How can a small protein grip a surface that offers an exposed strand edge, a greasy patch beside a helix, and a rim of mixed charges? It has to satisfy backbone hydrogen bonds and cover nonpolar side chains without burying an unpaired charge. Here that surface belonged to a Roadblock/LAMTOR2 domain-containing protein from Chloroflexota.

Target sequence: MSTKNHRTTGSTPSPSLQRILEQARNKGGFQVSVLTSTEGLPIITTPSTYNSDLASAMVALLQKVSNEAQRQLGMSEVDEVTIRGRDHTRLVCRRIIVAEDELILVAIVPPGHAYRRVMNWAVREIRRALS

Starting binder, an 88-residue minibinder: QRRRRRYIFALNVNGLPIIIYIHNKNGDDYFDDDDDWDELIRRFRRSLNPEQLEKVERLQRKLRRIFQGKDTQEIMRLLQRPFRKYSQ

Folding the sequences together gives this model.
């Protein structure tokens, strides 16, 4: 007796993720948006010519900060770490969990630009595209 | 039950002032974008009792060490100067 349940083929990420990141960048005026793995490997980089070394550093930072916040304060579900520099540039790092996948969305936000509503929109769209 | 969802810290790392914002998932609020981070820091600090302040200051010291480390040098370099094509 063999009853097989196969997942449907075609779980490959679609061009919609590329479109979502480009739209987020345009909506928020972000200088850069990067969707990465938890190891900091870029999946999508906008603009596509951007060197993603900063994104890898931001992912490592998110993990270190999350671990310390958990250790010192018992915070178990850190989903954003953002750093503001002297000129009010913000480096935003947002954790996205979809089913069994974990992704990290990184953005560089220039002074004078709000980011949270656009990031929340992008997170929702990414979750929808991956479910 | 009152759980803090947001923590905000001012650090000085080798002369560079930065602000670190940490959000814990737990329902949502709401703040769309509060660019008055200096006021948020003041409110956050005023809301702490002595026991909470001790924990927050311990975390702040640990965070400072993280930002002084080798792995964050690219981040700190970007934050040390406004990004301008002509100034570098």
């Amino acid at each position: 007796m063999s009853t097989k349940n196969h997942r449907t083929t075609g779980s490959t990420p679609s061009p919609s993720l590329q479109r979502i990141l480009e739209q987020a960048r345009n909506k928020g005026g972000f200088q850069v948006s990067v969707l990465t793995s938890t190891e900091g490997l870029p999946i999508i980089t906008t603009p596509s010519t951007y060197n993603s070394d900063l994104a890898s550093a931001m992912v490592a930072l998110l993990q270190k900060v999350s671990n310390e916040a958990q250790r010192q304060l018992g915070m178990s579900e850190v989903d954003e770490v953002t750093i503001r520099g002297r000129d009010h540039t913000r480096l935003v790092c947002r954790r996205i969990i979809v089913a069994e996948d974990e992704l990290i969305l990184v953005a560089i936000v220039p002074p004078g630009h709000a980011y949270r509503r656009v990031m929340n929109w992008a997170v929702r769209e990414i979750r929808r595209a991956l479910s | 039950q009152r759980r803090r969802r947001r923590y905000i810290f001012a650090l000085n790392v080798n002369g560079l002032p930065i602000i670190i914002y940490i959000h814990n998932k737990n329902g949502d609020d709401y703040f769309d974008d509060d660019d008055d981070w200096d006021e948020l820091i003041r409110r956050f600090r005023r809301s702490l009792n002595p026991e909470q302040l001790e924990k927050v200051e311990r975390l702040q010291r640990k965070l400072r060490r993280i930002f002084q480390g080798k792995d964050t040098q690219e981040i700190m370099r970007l934050l040390q100067r406004p990004f301008r094509k002509y100034s570098q």

All structures and binding changes here were computed, and none was measured. At the start, the binder's second strand paired with the target's strand edge, while its second and third helices covered the neighboring patch. Each candidate was made from, and compared with, the best design so far. Residues belong to the binder unless I assign them to the target.

## Candidate 1

We began with I22T+K25R+D32F+E74T. I22 packed against target V65, M75 and V78, and K25 formed a salt bridge with target E77; the other two were marginal. The set seemed to hurt predicted binding. The pose shifted, T22 kept only M75 of those packing partners, and R25 found no steady contact. A smaller, polar side chain probably suited that greasy spot poorly.

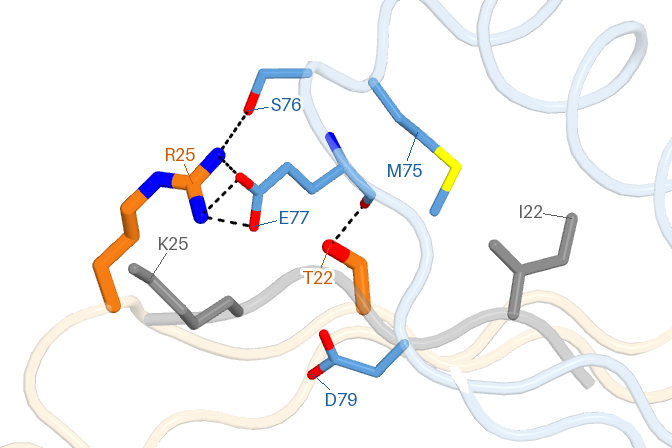
I22T and K25R near target M75, E77 and D79, with old side chains gray, new ones orange and target residues blue. Only one of the repeated predictions is pictured each time, with dashes for its possible hydrogen bonds; the text follows the consensus of the predictions, so the two can differ.

## Candidate 2

In V56E+T72A+I75E, the main contact at stake was I75, lying on target A57, M58 and L61; the others only grazed the target. Swapped in, these changes impaired modelled binding. E75 lost target M58 and put a carboxylate against nonpolar residues, a likely cost.

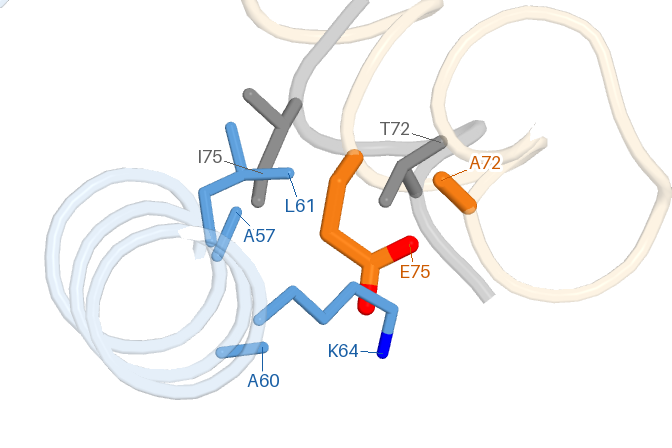
I75E and T72A beside target A57, L61 and K64.

## Candidate 3

F31N+F67K+I75L changed I75 again, along with F31, which brushed target R116, and F67, which rested on target L61 and I83. Carrying these, the binder was predicted to be greatly impaired. No reliable pose emerged, but lysine in place of a hydrophobic ring was a natural suspect.

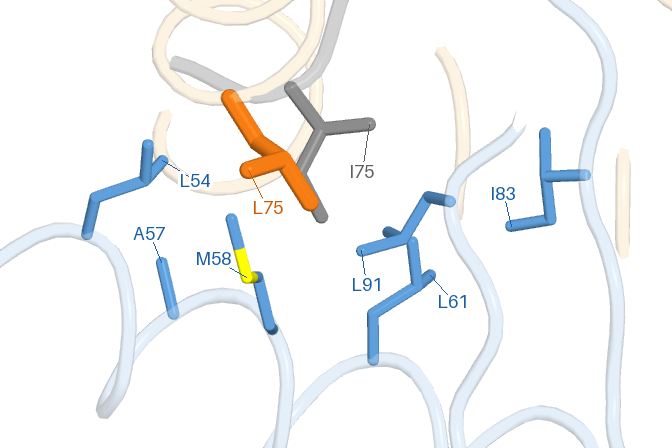
I75L among target A57, M58 and L61.

## Candidate 4

Next came I19F+D33T+V56A+L63F. I19 paired with target R84, D33 hydrogen-bonded to the backbone of target Y115, V56 skimmed target L73, and L63 touched target V65. The computed outcome was a large loss of binding. With the complex too uncertain to read, crowding by two new rings was only a guess.

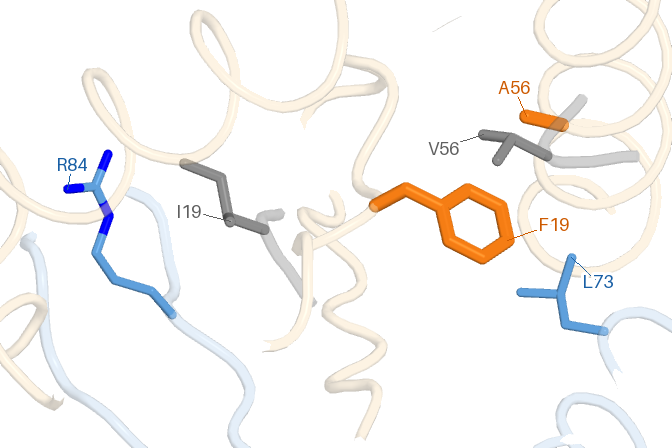
I19F and V56A with target R84 and L73.

## Candidate 5

P17Y+I19E+D32G+P82K replaced I19, the P17 that leaned on target R86, and two peripheral residues. The combination appeared to weaken predicted binding. E19 and K82 gained salt bridges to target R84 and D53, but the strand slipped: Y17 now paired with target R84, and E19 with target T82. The new charge pairs apparently could not pay for the altered register.

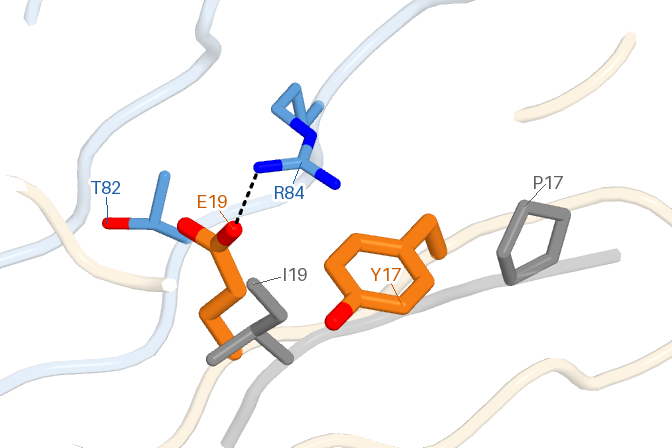
I19E and P17Y against target T82 and R84.

## Candidate 6

I19M+K55R+L63E+F67Y revisited I19 on the strand edge and L63 and F67 on the greasy patch, plus K55, barely reaching target Q72 and L73. In the model, this sharply impaired binding. There was no trustworthy pose, though adding a charge and a hydroxyl to the nonpolar face plausibly contributed.

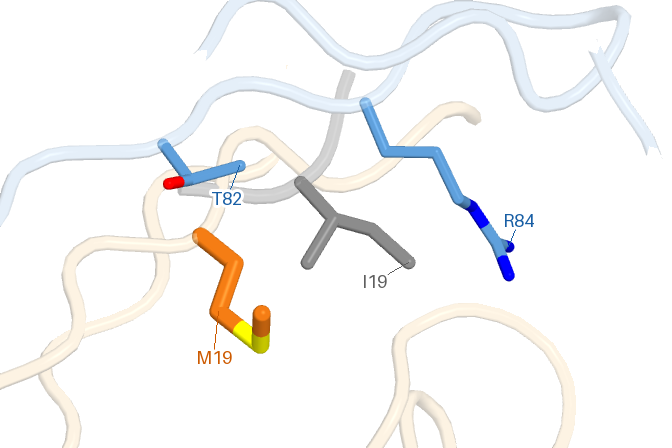
I19M beside target T82 and R84.

## Candidate 7

Then came I19L+H23F+N24P+F83L. Besides I19, this changed H23, paired with target D79 and E80; N24, bonded to the backbone of target E77 and V78; and F83, scarcely in contact. The binder was predicted to bind better, and all four changes were carried forward.

L19 and F23 preserved the backbone pairing, while F23 added packing on target E80 and R116. P24 gave up its hydrogen bonds but stayed on target M75, and L83 reached target T89. Extra packing around an intact strand probably helped, though no single change could take the credit.

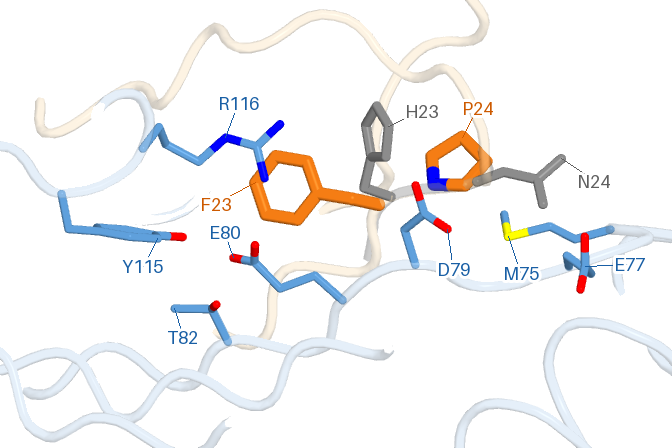
H23F and N24P near target M75, D79, E80 and R116.

## Candidate 8

K25P+D34E+L78K altered K25's bonds to target E77, D34's backbone bond to target R84, and L78's packing on target L54 and L91. The computed outcome was no real change in binding, so the design stayed as it was. E34 kept its bond, but P25 lost both the salt bridge and the backbone bond, and K78 barely made contact. Those peripheral interactions seemed dispensable, or were offset by small gains elsewhere.

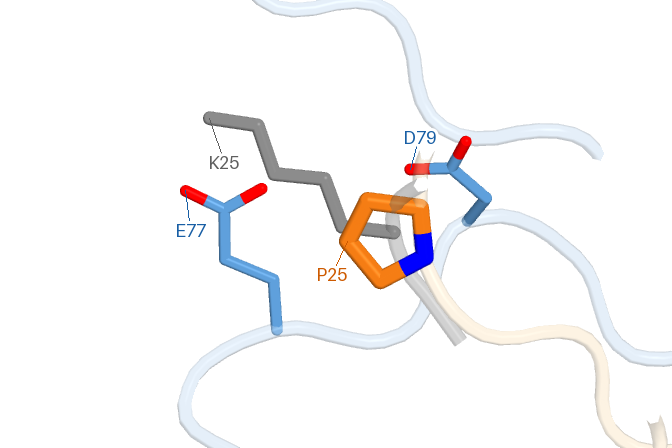
K25P next to target E77 and D79.

## Candidate 9

In W37R+Q68N+T72S+R84E, only W37 had substantial contacts, across target R84, G85 and R86. The set seemed not to matter for predicted binding and was left behind. R37 merely brushed target R84, while G15 and L16 engaged target R86, perhaps compensating for the ring.

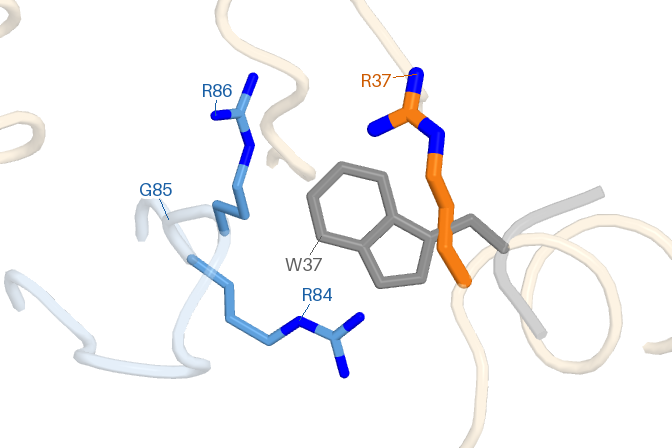
W37R by target R84, G85 and R86.

## Candidate 10

I20K+F23H+D34N changed I20, lightly touching target V81 and T82, along with F23 on target E80 and R116 and D34 at target R84. Swapping these in severely reduced modelled binding. The pose moved, K20 and N34 had no steady partners, and both H23 and L19 lost their backbone pairing. Histidine had paired well there at the start, so suspicion fell mainly on the lysine.

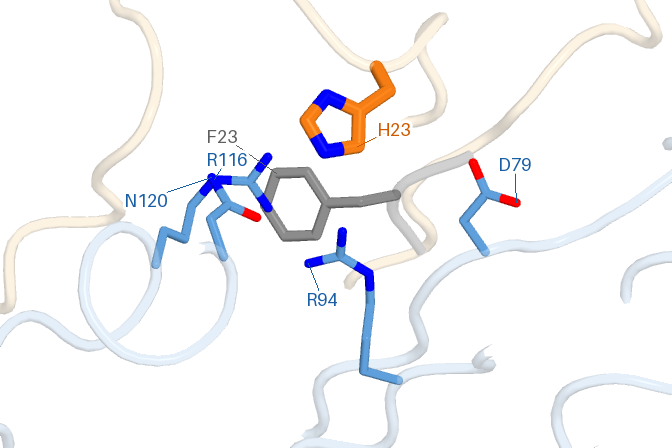
F23H with target D79, R116 and N120.

## Candidate 11

Before P17E+R58I+E74Q, P17 grazed target R86, R58 hydrogen-bonded to target Q72, and E74 did so to target S52. With these changes, the binder was expected to bind far worse. E17 gained a backbone bond and a salt bridge to target R84, but Y21 and D33 lost their bonds to it, and I58 and Q74 lost the original hydrogen bonds. That trade may have contributed, although it hardly explained so large a drop.

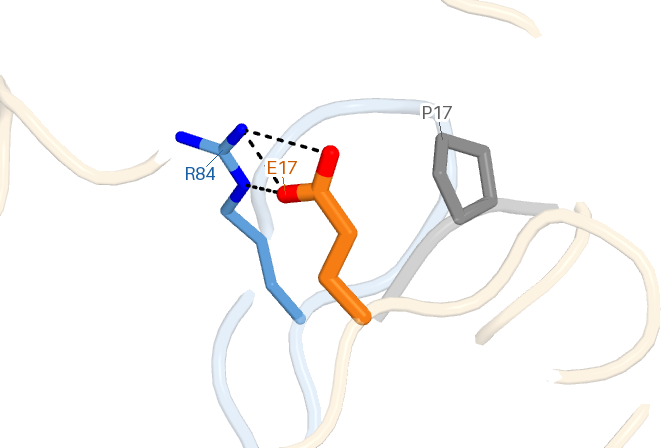
P17E beside target R84.

## Candidate 12

P17L+I20K+R84L replaced three light contacts, with target R86, V81 and T82, and Q31, respectively. The result was a heavy predicted loss. The binder adopted a different pose, with neither leucine steadily engaged and K20 near the like charge of target R116. Again, lysine seemed a poor fit within this strand, though losing P17 may also have mattered.

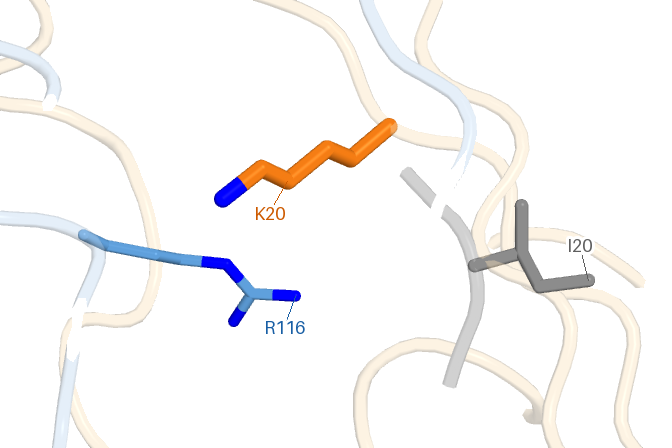
I20K near target R116.

## Candidate 13

F23L+N26G+D29G+I66T changed F23, two loop residues skimming the target, and I66, packed on target K64. This seemed to hurt modelled binding. G26 gained a backbone bond to target D79, and L23 kept its pairing, but L23 no longer reached target R116 and T66 barely touched anything. Smaller side chains probably covered too little surface.

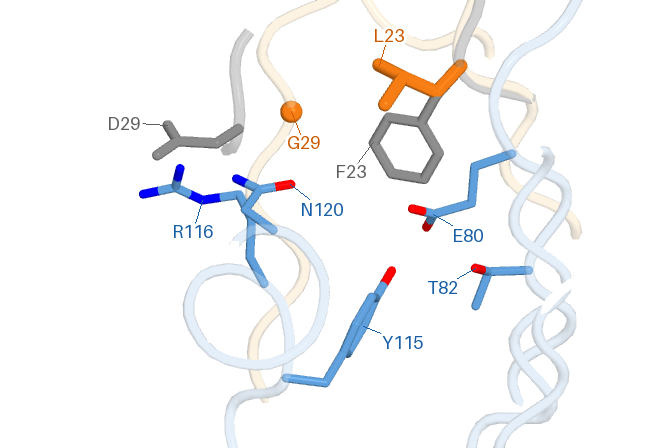
F23L and D29G near target E80, R116 and N120.

## Candidate 14

In Y30E+W37R+P82T, W37 lay across target R84 to R86, whereas Y30 and P82 had no steady contacts. The swap boosted predicted binding, and all three changes were kept.

In a shifted pose, E30 formed a salt bridge with target R117, T82 packed on target L54, and I20 settled on target I83. R37 made little contact and had appeared in a neutral set earlier, so the other two changes were the likelier contributors.

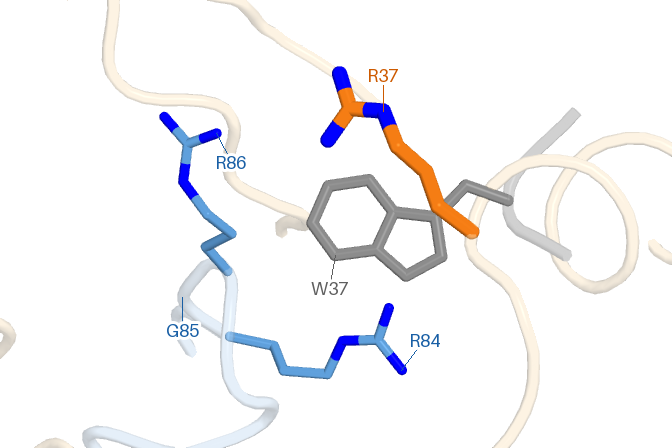
W37R alongside target R84, G85 and R86.

## Candidate 15

I18L+K25M+E30D+K55L involved I18 on target I83, K55 on target L73, and the salt bridges from K25 and E30 to target E77 and R117. The binder was essentially unchanged in computed binding, and the set was dropped. L18 kept its packing and M25 its backbone bond, while L55 loosened and both salt bridges vanished. Neither bridge therefore looked essential, which cautioned against crediting the earlier gain to E30 alone.

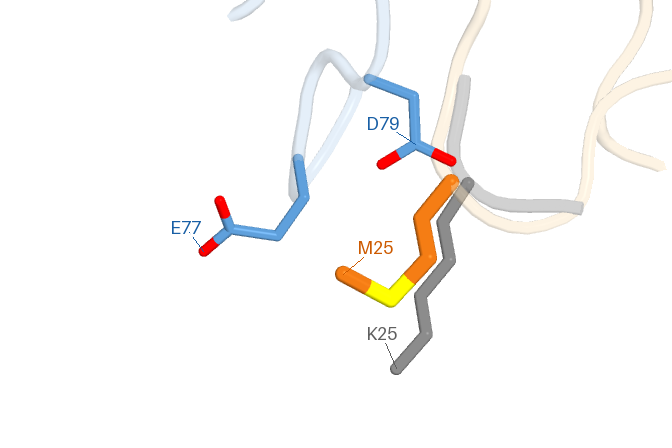
K25M beside target E77 and D79.

## Candidate 16

I20L+F67L+L79I+T82V changed I20 on target I83, F67 on target L61, V65 and I83, L79 on target M58 and L91, and T82 on target L54. No real change in binding was predicted, so these were not kept. L67 largely withdrew, but L20 reached target V65 and V81, I79 added target I83, and V82 added target L91 and I108. The hydrophobic packing appeared simply to redistribute.

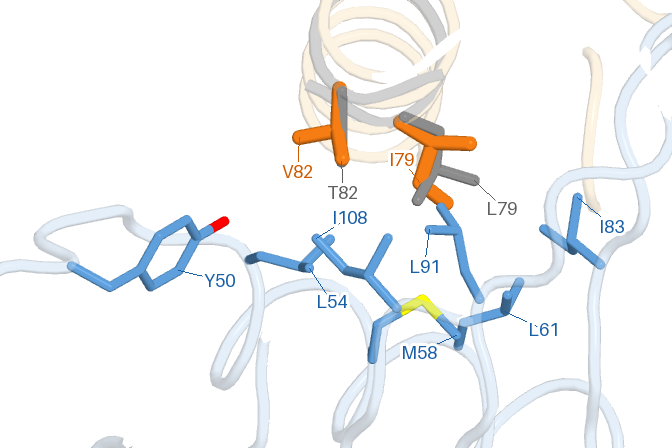
L79I and T82V among target L54, M58, I83, L91 and I108.

## The design and its target

The best design overall was candidate 14, carrying I19L+H23F+N24P+Y30E+W37R+P82T+F83L. It had a confidently modelled interface and was predicted to bind far better than the start.

Final sequence: QRRRRRYIFALNVNGLPILIYIFPKNGDDEFDDDDDRDELIRRFRRSLNPEQLEKVERLQRKLRRIFQGKDTQEIMRLLQRTLRKYSQ

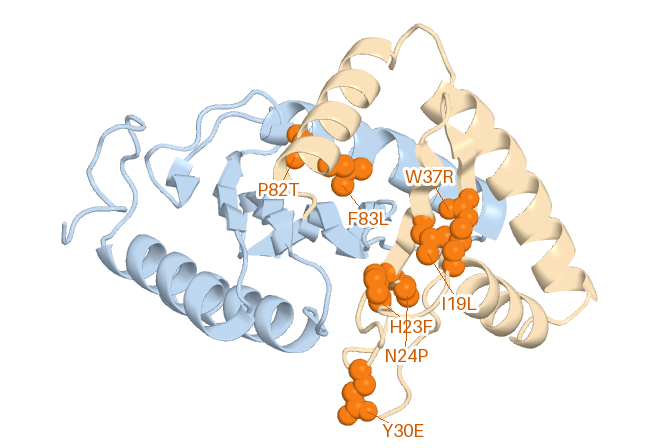
The whole final complex, with the target pale blue, the binder pale orange and changed side chains as orange spheres.

What did this target want? Since changes always came in groups, the lessons are inferences. The predictions favored a strand held in register, with L19, Y21 and F23 pairing along target D79 to R84. They favored aliphatic side chains at 18, 20 and 22, and a ring at 23 reaching target R116. Over target L54, M58, L61, V65 and L91, they favored nonpolar residues at 63, 67, 75 and 79, with threonine or valine at 82. Salt bridges from 25 and 30 were optional.

The predictions argued against putting charges at 20, 63, 67 or 75, against replacing P17, and against gaining a salt bridge at the price of the strand's register.